The target is a PTS EIIB type-1 domain-containing protein from Actinomycetota.

Target sequence: MAEPGTEAGGDASALADRVLELVGGPGNVERLTHCWARVRLVLHDDAAADDDAVAALPGVIMVVRQGGQLQVALKGGPLAVHAVLAQRLRDAGAPT

Starting binder: GKIRIKNIEAEILSKKNFYISIQLAYYDDNEENPLLKAEYFFIGKKVYVVMYKKEGVDAEEIERKMAKIAKKAYERIIKELEQ

Folding the sequences together gives this model.
């Protein structure tokens, strides 16, 4: 049962779920890390990701491709979104 | 302590704009890990800052210095790109 008010980590959870959808799903994520203000994703199929759609999400500063990674800069910093992403990947049996 | 520029990026975004990102870290003497980190993003006319500090750090003066350093670096890069 959902707690009164909000889910724990609601904004970060919603953002993480949208990011996963837009990068081709959890099965498309090879590696997940974070650094500075960014979540960093190595993807199996880069063409499955919609970079512009990720960049348009509320809470995203910008998206850049660098070092074989899709990097998502986040206004609230990366930690909360990274934690949710890591949990979603574990739940799907994907690497984290 | 010392503020160090750890990285500067300037790159084309997919919408035919570019961004400038400046990563700054402040180290106390003999600290191998920074007491304060900030990443500045300059995108069009907007500036975003994401900042992290260790608990108990009084960062007010350091933040002001970081903002000045980031602005100067941005202005230099813009001049070079407008040549």
């Amino acid at each position: 049962m959902a707690e009164p008010g909000t889910e724990a980590g609601g904004d970060a959870s919603a953002l993480a779920d949208r990011v996963l959808e837009l990068v081709g799903g959890p099965g498309n994520v090879e590696r997940l890390t974070h650094c500075w203000a960014r979540v960093r994703l190595v993807l199996h199929d880069d063409a499955a990701a919609d970079d512009d759609a990720v960049a348009a999400l509320p809470g995203v500063i910008m998206v850049v491709r660098q070092g074989g990674q899709l990097q998502v800069a986040l206004k609230g910093g990366p930690l909360a979104v990274h934690a949710v992403l890591a949990q979603r990947l574990r739940d799907a049996g994907a690497p984290t | 302590g010392k503020i160090r520029i750890k990285n500067i990026e300037a790159e084309i975004l997919s919408k035919k704009n570019f961004y400038i990102s400046i990563q700054l870290a402040y180290y106390d003497d003999n600290e191998e890990n920074p007491l304060l980190k900030a990443e500045y993003f300059f995108i069009g006319k907007k500036v975003y800052v994401v900042m992290y500090k260790k608990e108990g750090v009084d960062a007010e003066e350091i933040e002001r210095k970081m903002a000045k350093i980031a602005k100067k670096a941005y202005e230099r890069i813009i001049k070079e790109l407008e040549q």

The structures and effects described here are a model's predictions, and none has been verified by measurement.

## Variant 1

What does E11D+L24N+E39R do to the starting binder, our first template?

Result: It is predicted to be very harmful, and the model cannot place the binder with confidence. Binder E39, in strand 3, normally lies against target W36 and A37, hydrogen-bonds to the A37 backbone and forms a salt bridge with target R38. Arginine would put like charges together, a plausible cause, although the more peripheral positions 11 and 24 change too.

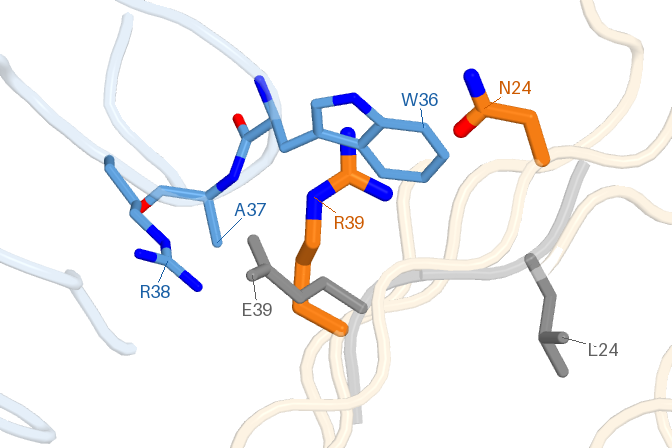
E39R and L24N, laid onto the template's pose, near target W36, A37 and R38, with old side chains gray, new ones orange and target residues blue. Each close-up shows one of several predicted models, with close polar atoms joined by dashes; some don't hold up in repeat predictions, and the text doesn't count them.

## Variant 2

How does L24Q+Y52W fare?

Result: By the model, it is far less likely to bind, with no reliable pose. Binder Y52, in strand 4, touches target W36 and P78 and hydrogen-bonds to the W36 backbone. Tryptophan may be too bulky here, or glutamine may unsettle strand 2.

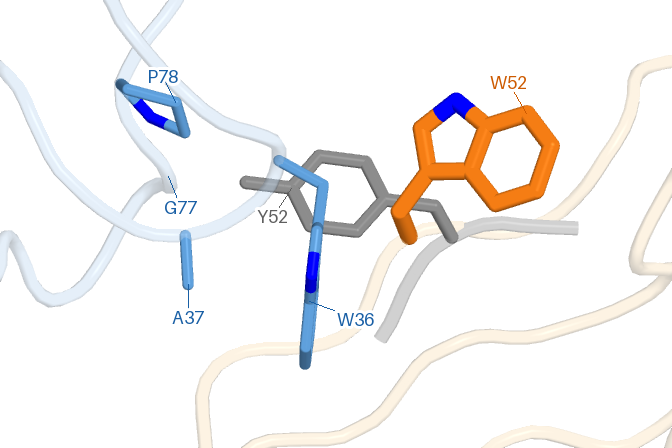
Y52W beside target W36, A37, G77 and P78.

## Variant 3

What about E11D+S14V+K45D?

Result: The combination is predicted to be beneficial and becomes the template. In a binder loop, V14 gives up serine's hydrogen bond to target D52 and only grazes that residue. Binder D11 loses a faint touch on target V64 and Q66, and position 45 makes no lasting contact before or after. These contacts do not explain the gain.

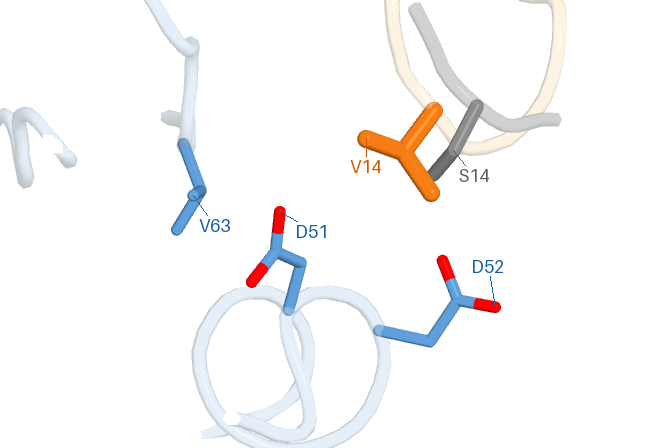
S14V near target D51, D52 and V63.

## Variant 4

What happens with L24M+Y52S?

Result: This is predicted to be helpful, and both substitutions join the template. Binder M24 brushes target W36 just as leucine did, while S52 abandons tyrosine's contacts with target W36 and P78. Those contacts are evidently dispensable. A small residue at 52 may ease crowding, which would fit variant 2, but neither substitution is tested alone.

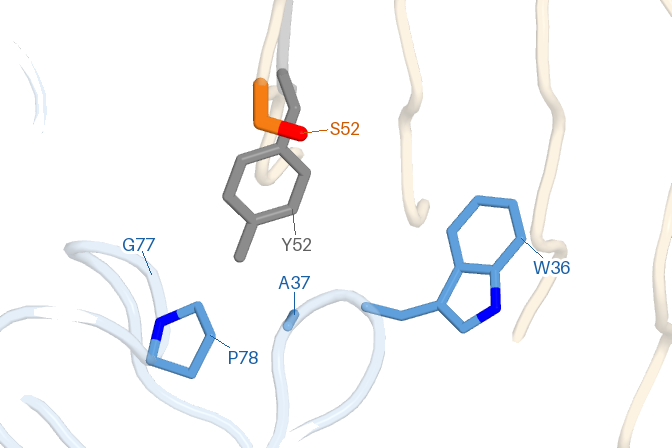
Y52S beside target W36, A37, G77 and P78.

## Variant 5

How does the template respond to K6F+F41Y+Y48S?

Result: The change is predicted to be strongly deleterious. Binder F6 touches target W36 as lysine did. Binder Y41 keeps phenylalanine's contacts with target A37, I61, M62 and A73, adding a hydrogen bond to R38, but S48 retains only target I61 and loses K75.

Elsewhere, binder E9 loses a hydrogen bond to target Q66, Q23 loses one to W36, and E39 no longer rests against W36. One new bond apparently cannot offset these losses.

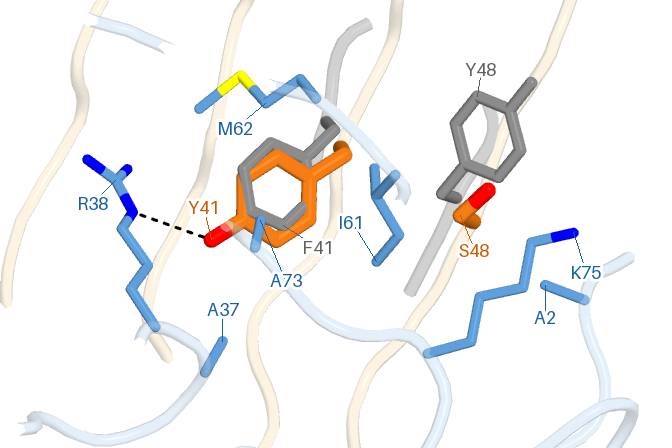
F41Y and Y48S among target residues including A37, R38, I61, M62 and K75.

## Variant 6

What follows from K16E+S21D+Y48P?

Result: The model finds binding much less likely and settles on no trustworthy pose. Binder K16 has no stable target contact, but S21 hydrogen-bonds to target R38, and Y48 covers target I61 and K75. Proline removes that ring and lacks the backbone NH used in strand pairing, so it may disrupt strand 4. Aspartate at 21 could also crowd the acids already around R38.

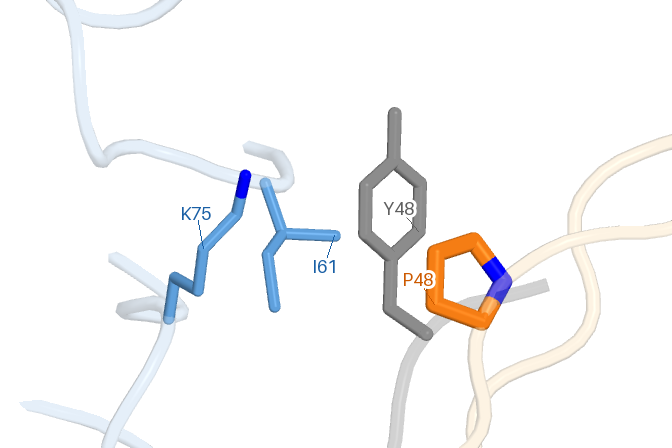
Y48P next to target I61 and K75.

## Variant 7

And K16E+F41Q?

Result: The pair is predicted to be severely harmful, leaving the binder's position uncertain. Binder F41, in strand 3, sits on the nonpolar patch of target A37, I61, M62 and A73, which polar glutamine should suit poorly. K16E is shared with variant 6, however, and cannot be cleared.

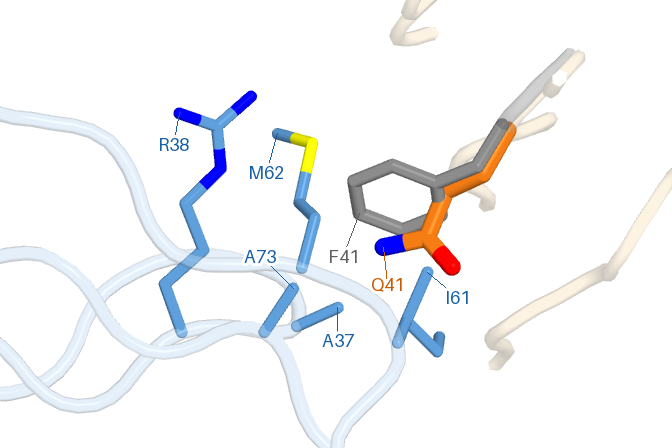
F41Q, laid onto the template's pose, near target A37, R38, I61, M62 and A73.

## Variant 8

Where does S21G+F41M+Y48E lead?

Result: It is much less likely to bind, by the model. Binder G21 loses the hydrogen bond to target R38. M41 reaches target I61 and M62 but not A37 or A73, and E48 touches I61 but misses K75 despite its opposite charge. Binder Y19 gains a hydrogen bond to R38 while leaving target V64, and the E9 bond to target Q66 goes. Thinner nonpolar coverage probably contributes.

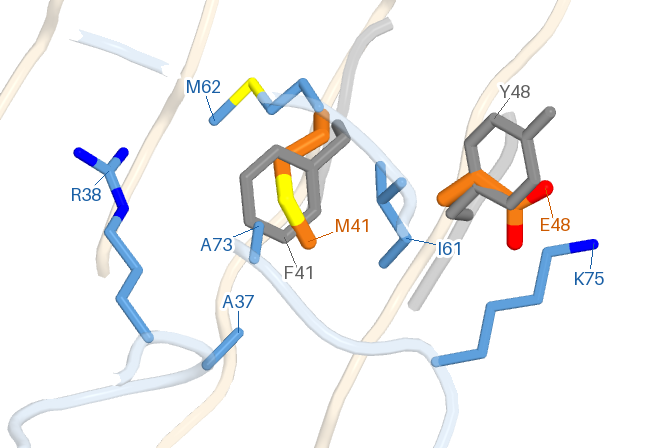
F41M and Y48E with target A37, R38, I61, M62, A73 and K75.

## Variant 9

What is the effect of E9P+Q23Y+F41V?

Result: The predicted effect is highly deleterious. In binder strand 1, P9 forfeits glutamate's salt bridge to target R38 and hydrogen bond to Q66. Binder Y23 still touches target W36, but hydrogen-bonds to R38 instead. V41 contacts only target I61 and M62, and binder I43 slips off I61. A new salt bridge from binder D11 to R38 does not rescue the design.

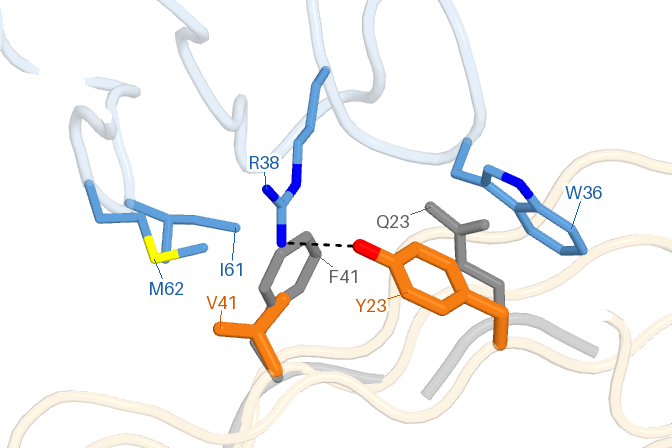
F41V and Q23Y near target W36, R38, I61 and M62, with the old binder laid onto the new pose.

## Variant 10

What does M24L+I43R bring?

Result: It is predicted to be harmful. Binder position 24 skims target W36 either way. I43, in strand 3, rests on target I61 and M62, whereas arginine keeps I61 and hydrogen-bonds to its backbone but loses M62. The bond from binder E9 to target Q66 also disappears. A charged side chain seems a poor match for this greasy surface.

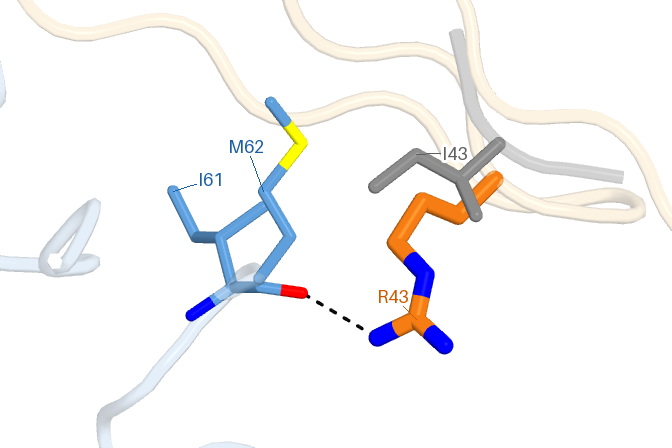
I43R beside target I61 and M62.

## Variant 11

How about L13Y+A25I?

Result: Binding becomes less likely, by the model. Binder Y13 loses leucine's light touch on target M62, V63 and V64. Binder I25 meets target W36 more fully than alanine did, and F18 gains target V64. However, binder K6 leaves W36, and E9 loses both target R38 and Q66. The larger side chains may shift strand 1 out of position.

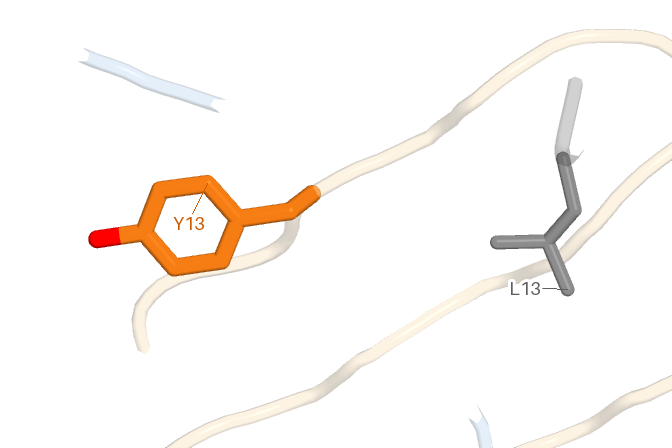
L13Y, with the old binder laid onto the new pose and no target residue close enough to draw.

## Variant 12

What comes of E9D+Y19V+Q23S?

Result: This set is predicted to be deleterious. Binder D9 scarcely reaches target R38 and Q66, V19 loses tyrosine's contacts with target M62 and V64, and S23 touches target W36 without glutamine's hydrogen bond. Binder D11 and V14 settle against target V64 and D52, respectively, without making up the loss. Reach appears to matter, since aspartate keeps the charge but not the salt bridge.

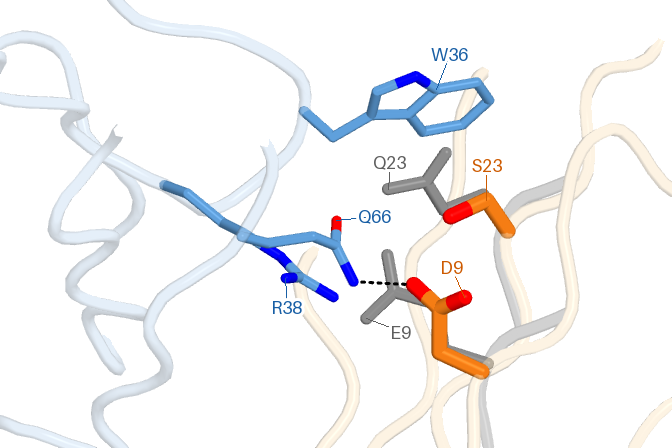
E9D and Q23S near target W36, R38 and Q66.

## Variant 13

What does the model make of K37H+F41S?

Result: It predicts great harm and offers no dependable pose. In the template, binder K37 lies against target W36, a contact histidine may not reproduce. The likelier problem is that small, polar serine cannot cover the nonpolar patch beneath binder F41.

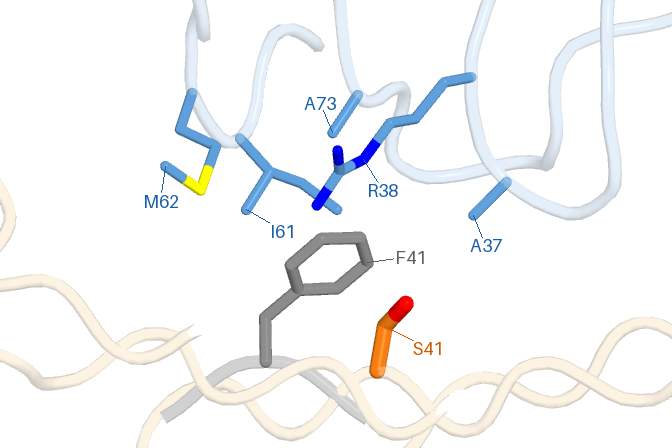
F41S with target A37, R38, I61, M62 and A73.

## Variant 14

How does I12V+Y19F compare?

Result: It is predicted to be neutral, and the template stays. Binder position 12 has no persistent target contact with either residue. In strand 2, F19 covers target M62 and V64 as tyrosine does, suggesting that the ring matters and the hydroxyl does not.

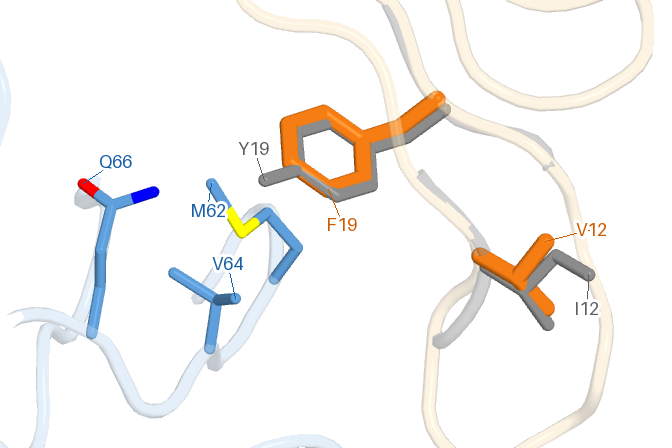
Y19F and I12V, with target M62, V64 and Q66.

## Variant 15

What happens with E9H+F41L?

Result: The variant is less likely to bind, by the model. Binder H9 loses the salt bridge to target R38 and only brushes Q66. L41, like methionine and valine, holds target I61 and M62 but misses A37 and A73, so hydrophobicity alone seems insufficient to span the patch. Binder V50 also loses target K75.

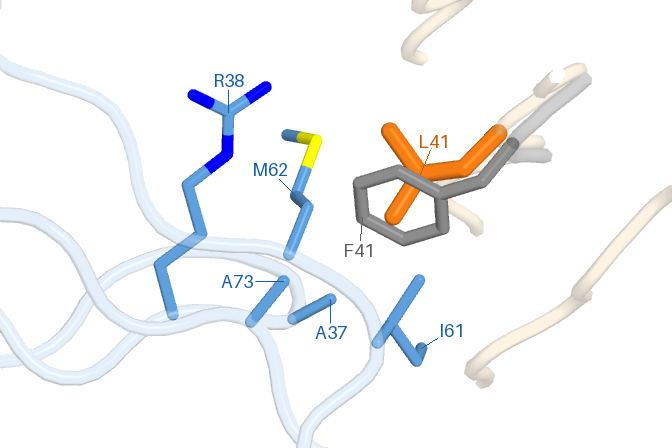
F41L against target A37, R38, I61, M62 and A73.

## Variant 16

What does V14N+V50K do?

Result: It is predicted to be very deleterious, and the pose becomes unreliable. Binder V14 is only marginally in contact with target D52, but V50, in strand 4, nestles against target A37 and K75. Lysine would bring a long, positive side chain next to K75, so crowding or repulsion is a reasonable suspect.

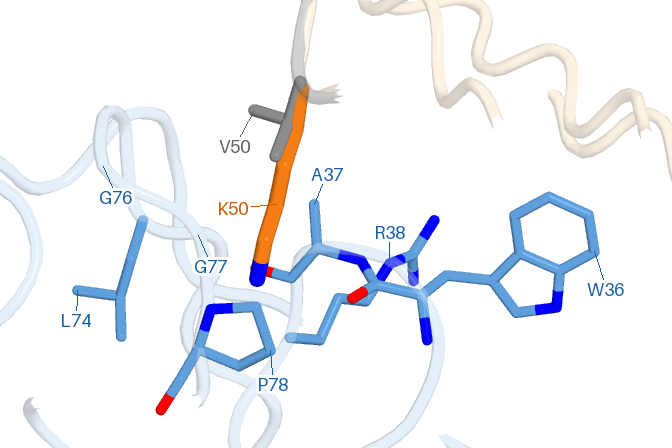
V50K, laid onto the template's pose, near target residues including W36, A37, R38 and L74.

## What this target wants

The best design is variant 4, which carries E11D+S14V+K45D+L24M+Y52S. It has a confidently modelled interface and is predicted to be more likely to bind than the starting design.

Final binder: GKIRIKNIEADILVKKNFYISIQMAYYDDNEENPLLKAEYFFIGDKVYVVMSKKEGVDAEEIERKMAKIAKKAYERIIKELEQ

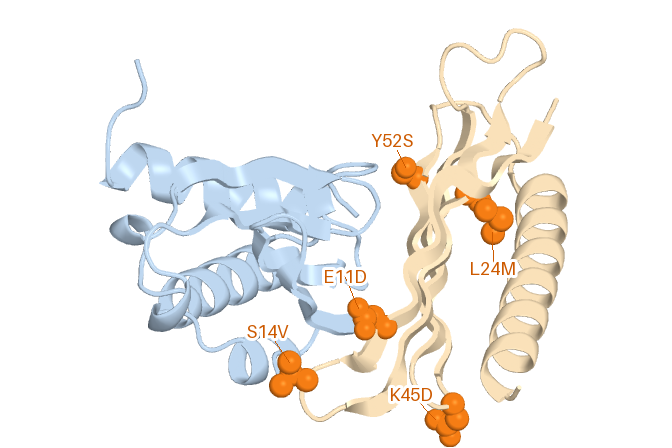
The final complex, with the target pale blue, the binder pale orange and side chains that differ from the start as orange spheres.

The predictions favor a binder sheet that covers the target's nonpolar surface. Binder F41 spans target A37, I61, M62 and A73, and every variant replacing it fares worse, though always alongside other substitutions. Around it, the model favors hydrophobic I43 on target I61 and M62, aromatic Y48 on I61 and K75, compact V50 on A37 and K75, and tyrosine or phenylalanine at 19 on M62 and V64.

For target R38, the preferred binder partners are full-length glutamates at 9 and 39, with serine at 21. Target W36 is flanked by binder K6, Q23, K37 and E39, with Q23 supplying a hydrogen bond. Binder position 52 can be small, and 14 needs no hydrogen bond.

The predictions argue against positive charge at binder 39, 43 or 50, proline in the contacting strands, and shorter side chains at 9, 19, 41 or 48. They also discourage trading nonpolar coverage for an extra hydrogen bond.